# Fitting a minibinder to a DUF3969 family protein

The chemical problem at this site was mixed polarity. The target, a DUF3969 family protein from Paenibacillaceae, presents proline, isoleucine, methionine and leucine side chains among acidic residues and an arginine. A binder has to cover that greasy surface while leaving the nearby charges with either water or a partner.

Target sequence: MGIIINFKIEISDKEEIEAFYSILILGCITAIKEELLTWDQAEERLFSPITLAKIEKLNLHSTLKEITNQGMMELNLLQQLNLRRYDKVMHEIEKRLKTFIMEQKISEGQWIHWIK

Starting 85-residue minibinder: SKLTPLEKFEALFRAAKEAFKVLKKLGLEEYEVGGKIYPKEEVIDAIIDILKLAKNASEKDFDEVIEKGMEFINDVIENDKKANQ

Folding the sequences together gives this model.
């Protein structure tokens, strides 16, 4: 008999959702590059078609839509073939994501808690 | 019962992954699809384009894109069975 632990992240503000999700994607991409996660593990948890459909309903910033809808699926396929194209697409997505995060204007001094 | 659009897209994506595994396994420069011979690079691009078309398809066009996309992808996968005969 095991212990059941629930962990919930609840964010209601669209700009805060964009900040959280972009940081989560960058962390996941970093873990994949460092071989701490496989693409199968990342797909199962964050980038399955079912999960991406739920994210799409949020109608987030176009940059995040492009990264999730096109880039992440393309990277998942390309990684199997060890193509130079995989590295190029990965680099481009990482750069776009870092730029997006830098340009986020996350409010300060309001003590917004993402973990509930 | 009938699959939802999301379930149909998921099946298409899984088939695309299987096709890419076949491309890796066989390592051929050309593949047979629908009785025609295509360079490997065109097959890779076509499969990725199929997924993009399905993701962006209107409700009216979605079923046709899925059906034709699955046909192309399954023909790529069939190269593995032909190589084993």
């Amino acid at each position: 008999m095991g212990i059941i632990i629930n962990f919930k992240i609840e964010i209601s503000d669209k700009e805060e959702i964009e900040a959280f999700y972009s940081i989560l994607i960058l962390g996941c991409i970093t873990a994949i590059k460092e071989e701490l996660l496989t693409w199968d593990q990342a797909e199962e948890r964050l980038f399955s078609p079912i999960t991406l459909a739920k994210i799409e309903k949020l109608n987030l910033h176009s940059t995040l839509k492009e990264i999730t809808n096109q880039g992440m699926m393309e990277l998942n396929l390309l990684q199997q073939l060890n193509l130079r194209r995989y590295d190029k697409v990965m680099h481009e997505i990482e750069k776009r994501l870092k730029t997006f995060i830098m340009e986020q204007k996350i409010s300060e001094g309001q003590w917004i808690h993402w973990i509930k | 019962s009938k699959l939802t659009p999301l379930e149909k897209f998921e099946a298409l994506f899984r088939a695309a992954k299987e096709a890419f595994k076949v491309l890796k396994k066989l390592g051929l420069e050309e593949y047979e699809v629908g009785g025609k011979i295509y360079p490997k690079e065109e097959v890779i691009d076509a499969i990725i384009d199929i997924l993009k078309l399905a993701k962006n398809a209107s409700e009216k066009d979605f079923d046709e894109v899925i059906e034709k996309g699955m046909e192309f992808i399954n023909d790529v996968i069939e190269n593995d069975k032909k190589a084993n005969q």

Nothing here was measured in an experiment: all structures and binding effects are computational predictions. Each candidate was made by mutating the best binder so far, called the reference, and was compared with it.

## 1. L6Y/I44D

In the starting binder, L6 on helix 1 lay against target I50 and A53, and I44 on helix 2 against target L81. If L6Y/I44D was introduced, binding was predicted to weaken sharply, so the reference stayed. No reliable bound structure emerged. A charge beside a leucine could be costly, as could a bulky ring at position 6, but the two effects cannot be separated.

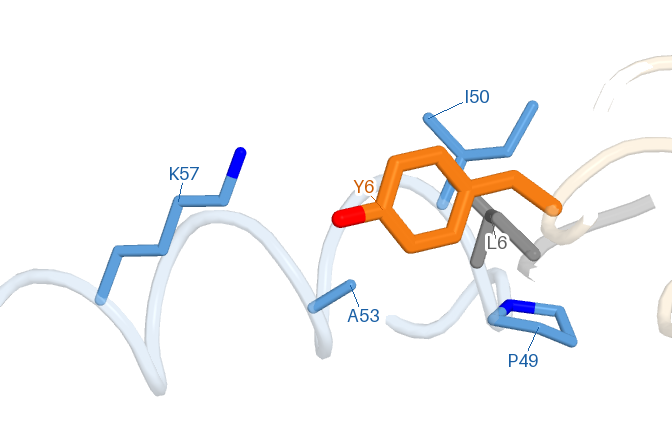
L6Y near target P49, I50, A53 and K57, with the old side chain gray, the new one orange and target residues blue. Each close-up shows one of several predicted models, with close polar atoms joined by dashes; the text counts only contacts that most of the models share.

## 2. F13M/K24P

On helix 1, F13 contacted target P49, M73, N76 and L77, while K24 only grazed target Q80 and L81. The prediction for F13M/K24P: much weaker affinity, with no dependable placement on the target. The pair was dropped. Losing the aromatic ring or disturbing the helix with proline could each have been responsible.

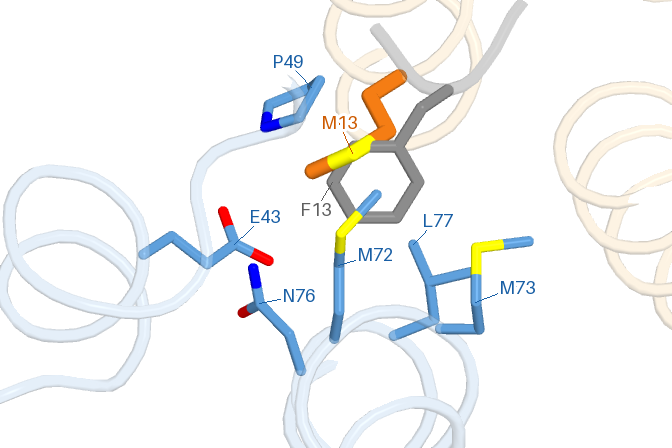
F13M near target P49, M73, N76 and L77.

## 3. F13W

This mutation enlarged the ring that rested on target P49, M73, N76 and L77. With F13W, the binder was predicted to hold the target far less firmly, and the starting design remained the reference. The complex was too uncertain to assign contacts. Perhaps the indole did not fit the way this particular binder sat on the target.

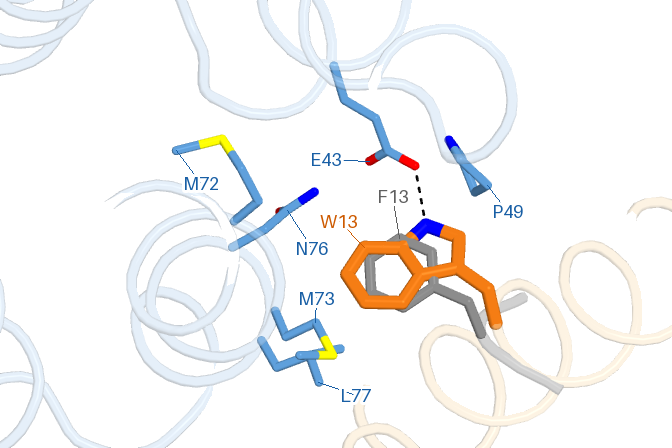
F13W near target E43, P49, M72, M73, N76 and L77.

## 4. F9Y/F20G

Both phenylalanines belonged to helix 1, where F9 touched target P49 and M73, and F20 covered target L77 and L81. When F9Y/F20G went in, predicted binding improved, and this became the reference.

Y9 now met target P49 and M72, while G20 hardly reached the target. On helix 2, binder E41 gained a hydrogen bond to target N82 and a salt bridge to target R85, and binder K52 settled against target M73. Binder K17 lost its contact with target L77. Such scattered changes suggest that the binder reseated itself, possibly because the ring at position 20 was gone, although this pair alone could not show which mutation mattered.

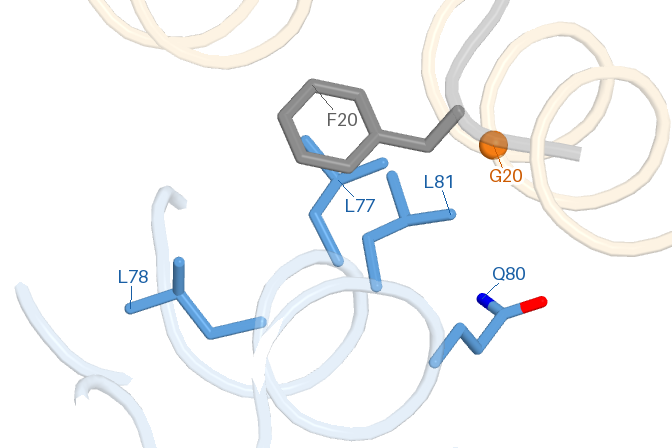
F20G near target L77, L78, Q80 and L81.

## 5. F13Y

In the new reference, F13 rested on target P49 and M72, and F13Y added a hydroxyl to its ring. The computed effect: a large loss of affinity, so the mutation was discarded. Y13 lay against target E43 and hydrogen-bonded to it, while binder L51 lost target M73. The polar tip probably drew the ring away from hydrophobic packing worth more than the new bond.

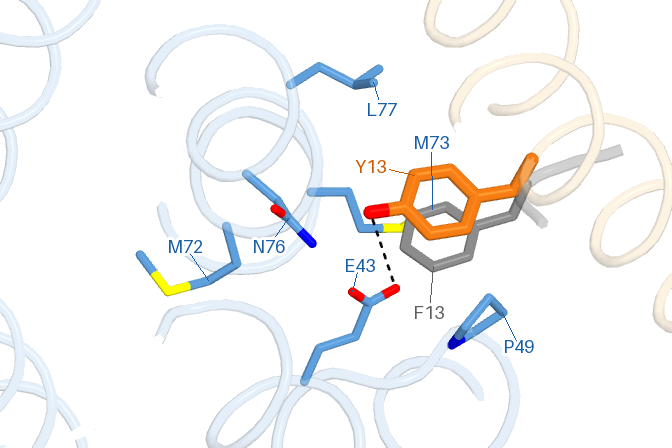
F13Y near target E43, P49, M72 and M73.

## 6. K24R

Binder K24 only brushed target Q80 and L81. With K24R, the modelled binder held the target about as firmly, and the reference kept its lysine. R24 did lean on target Q80, but a peripheral contact with the charge unchanged apparently added little.

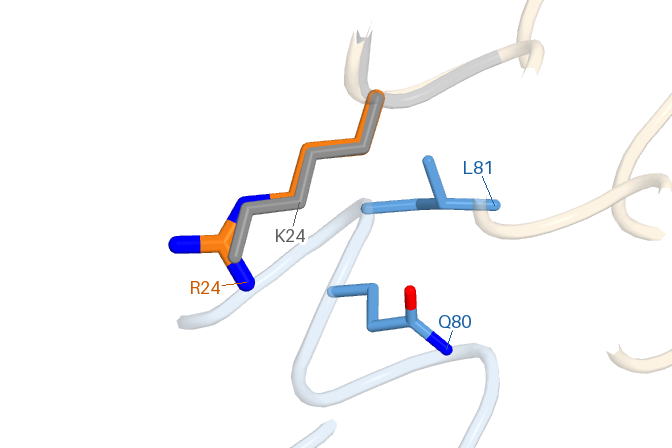
K24R near target Q80 and L81.

## 7. L6V/F13M

Binder L6 spanned target P49, I50 and A53, and F13 touched target P49 and M72. If both mutations were introduced, binding was expected to weaken greatly, and neither was kept.

V6 no longer reached target A53, and M13 retained only target P49. Binder E41 also lost its links to target N82 and R85, and binder K52 left target M73. Thinner packing on helix 1 may have unsettled helix 2, though neither mutation can be blamed individually.

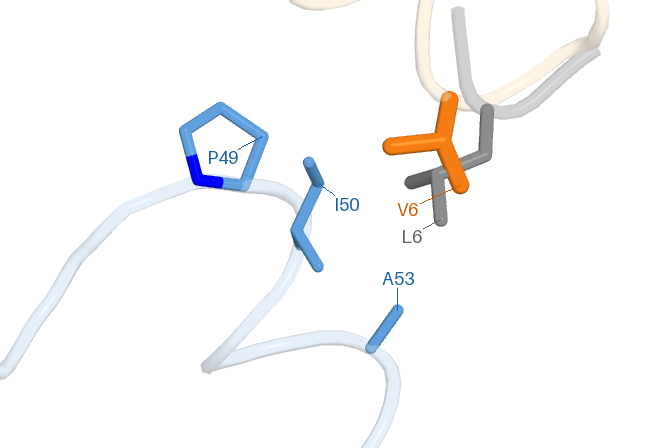
L6V near target P49, I50 and A53.

## 8. Y9F

Y9F restored the original residue at a position touching target P49 and M72. The prediction: affinity essentially as it was, so Y9 stayed. F9 touched the same two residues, suggesting that the hydroxyl was dispensable. Since this candidate differed from the start only by F20G, it also pointed to the glycine as the source of the gain in candidate 4.

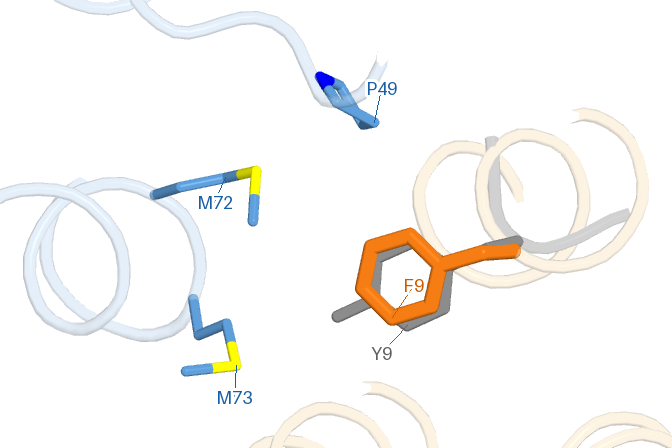
Y9F near target P49, M72 and M73.

## 9. F13W

This time F13W was made in the F9Y/F20G background, where F13 contacted target P49 and M72. With tryptophan, the binder was predicted to hold the target more firmly, and it became the reference.

W13 kept both contacts, added target E43 and S48, and hydrogen-bonded to the backbone of target M72. Indole offers a broad face and an NH donor, so it could apparently add a polar bond without giving up packing as tyrosine had. The same mutation had fared badly in candidate 3, so the earlier reseating probably created a place for it.

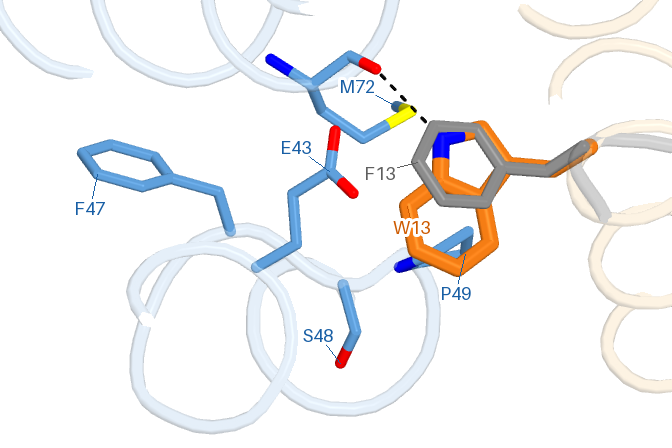
F13W near target E43, F47, S48, P49 and M72.

## 10. I47R

I47 on helix 2 made only glancing contact with target L77. When I47R was introduced, computed binding weakened drastically, and isoleucine stayed. There was no trustworthy complex to inspect, but a long, charged side chain may have been hard to accommodate beside that leucine or within the binder's own fold.

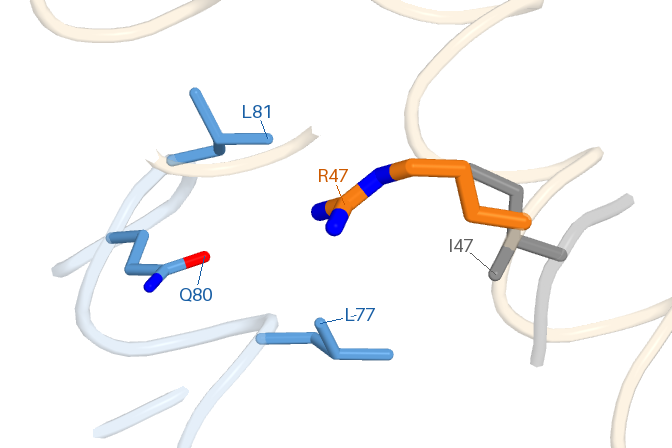
I47R near target L77, Q80 and L81.

## 11. L23M

L23 on helix 1 rested against target L81. The prediction for L23M: improved affinity, making this the reference.

M23 still touched target L81, and the new contacts appeared on helix 2. Binder K40 lay against target L81 and hydrogen-bonded to its backbone, while binder I47 closed onto target L77. Flexible, unbranched methionine plausibly let the neighboring helix approach more closely.

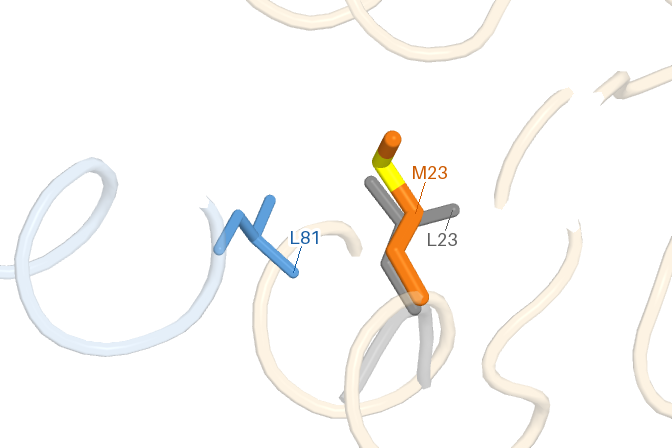
L23M near target L81.

## 12. M23W/D45T

M23 contacted target L81, and D45 on helix 2 formed a salt bridge with target R85. With M23W/D45T, the binder was predicted to hold far less firmly and could not be placed reliably, so both were discarded. Crowding by tryptophan, loss of the charge pair, or both could explain this.

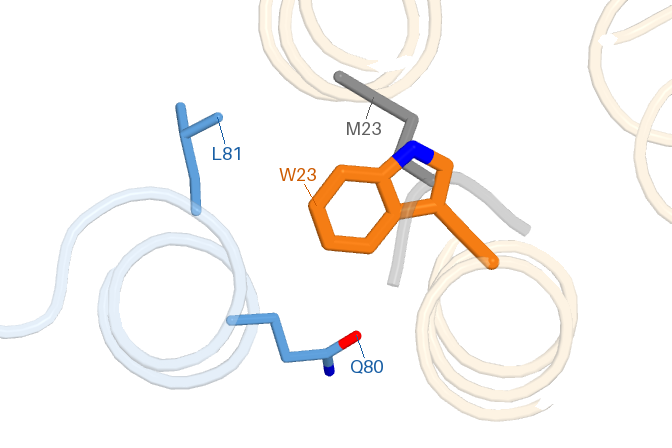
M23W near target Q80 and L81.

## 13. E10F

Although charged, E10 on helix 1 lay against the nonpolar target residues P49 and I50. If E10F was introduced, binding was predicted to weaken severely, so glutamate remained. F10 touched the same two residues, and the contacts do not explain the loss.

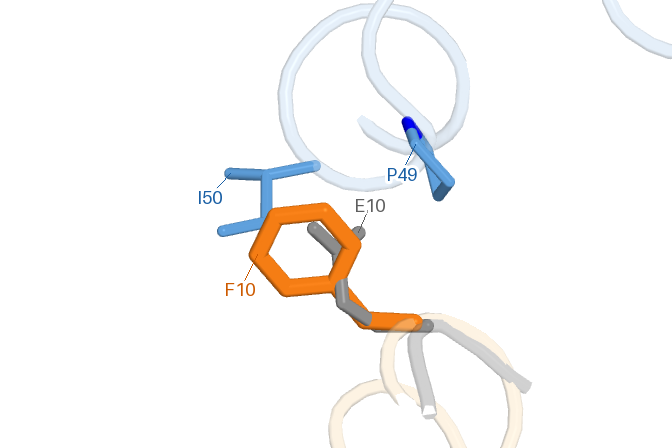
E10F near target P49 and I50.

## 14. K24N

By now, binder K24 rested on target Q80. The computed effect of K24N: about the same affinity, leaving the reference unchanged. N24 kept that contact, which suggests that neither length nor positive charge was essential here.

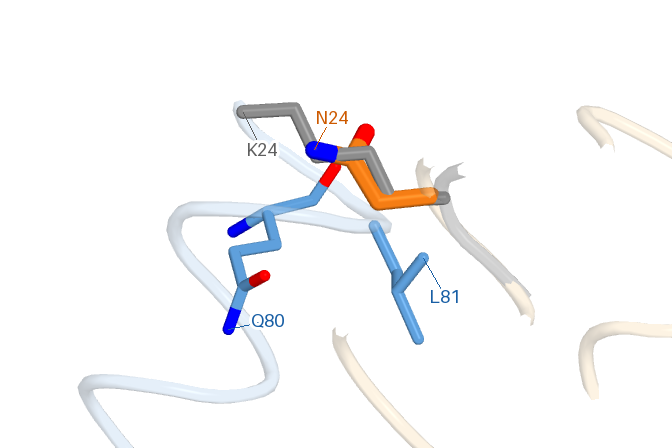
K24N near target Q80 and L81.

## 15. E41Q

Binder E41 hydrogen-bonded to target N82 and paired with target R85. With E41Q, the modelled binder held the target much less firmly, and the mutation was dropped.

Q41 kept the hydrogen bond but lost the salt bridge. Farther away, binder Y9 lost target M72, and binder W13 lost both target S48 and its bond to the M72 backbone. Because glutamine is nearly the same shape as glutamate, the charge probably helped hold the whole interface in register.

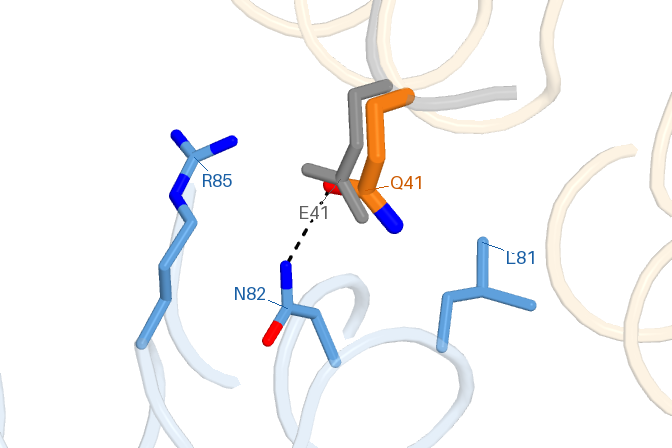
E41Q near target L81, N82 and R85.

## 16. I48F

I48 on helix 2 nestled among target E74, L77 and L78. When I48F went in, predicted binding fell steeply, so isoleucine was retained.

F48 had the same neighbors, but helix 1 changed partners. Binder Y9 and W13 lost target M72, the W13 hydrogen bond moved to the backbone of target M73, and binder K17 picked up target N76. The larger ring seems to have pushed the binder into a poorer alignment.

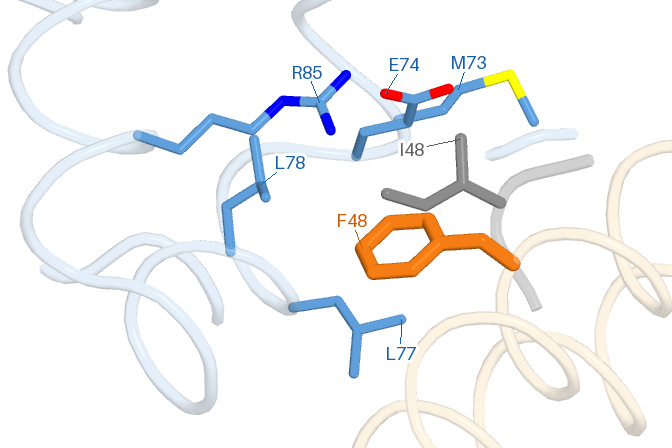
I48F near target E74, L77 and L78.

## 17. K24L/I47V

Binder K24 touched target Q80, and binder I47 touched target L77. The prediction for K24L/I47V: much lower affinity, so the reference stood.

L24 and V47 kept those partners. However, binder Y9 lost target M72, while binder W13 gained target M73 but lost target S48 and its bond to the M72 backbone. A shift in seating is again plausible, but the local contacts do not reveal which mutation caused it.

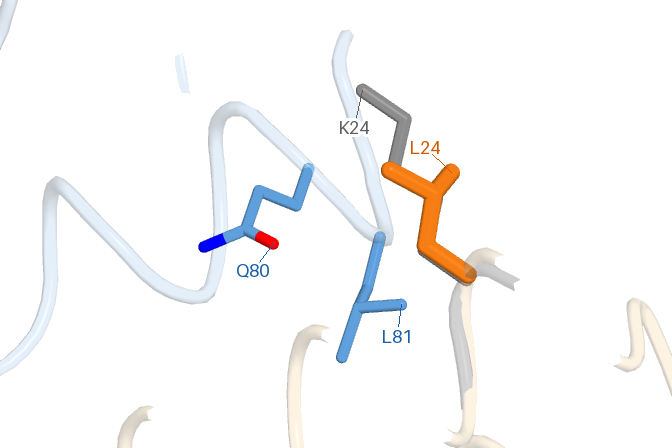
K24L near target Q80 and L81.

## What this target wants from a binder

The best design was candidate 11, which carried F9Y/F13W/F20G/L23M and was predicted to bind far better than the start.

Final sequence: SKLTPLEKYEALWRAAKEAGKVMKKLGLEEYEVGGKIYPKEEVIDAIIDILKLAKNASEKDFDEVIEKGMEFINDVIENDKKANQ

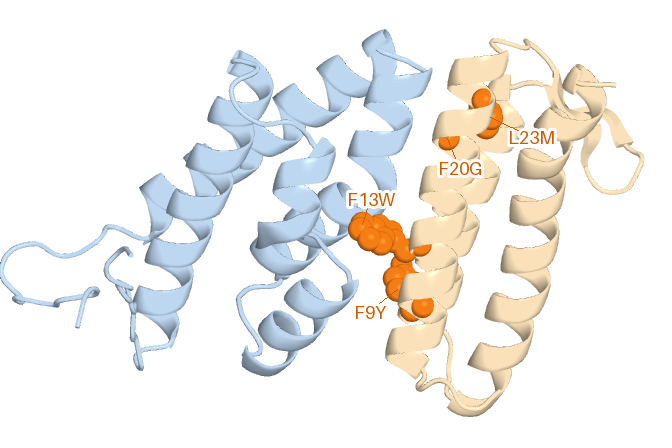
The final complex, with the target pale blue, the binder pale orange and side chains that differ from the start as orange spheres.

On helix 1, the predictions favored covering the region around target P49 with L6, E10, either phenylalanine or tyrosine at 9, and a tryptophan at 13 that also bonded to the backbone of target M72. That tryptophan helped only in the background carrying Y9 and G20. Near target L81, they favored glycine at binder position 20 and flexible methionine at 23, while position 24 accepted lysine, arginine or asparagine.

On helix 2, they favored keeping isoleucines at 44, 47 and 48 against the target's leucines, with acidic E41 and D45 facing target R85. Of those two acids, only E41 was tested alone. Binder lysines supplied further modelled salt bridges, none tested by mutation: K17 to target D40 and E43, K52 to target E74, and K55 to target E56.

The predictions argued against phenylalanine at binder position 10 or 48, tyrosine at 13, arginine at 47 and neutral glutamine at 41. Several poor candidates kept their local contacts while disturbing those of W13, so the favored side chains were those that let both helices sit well at once.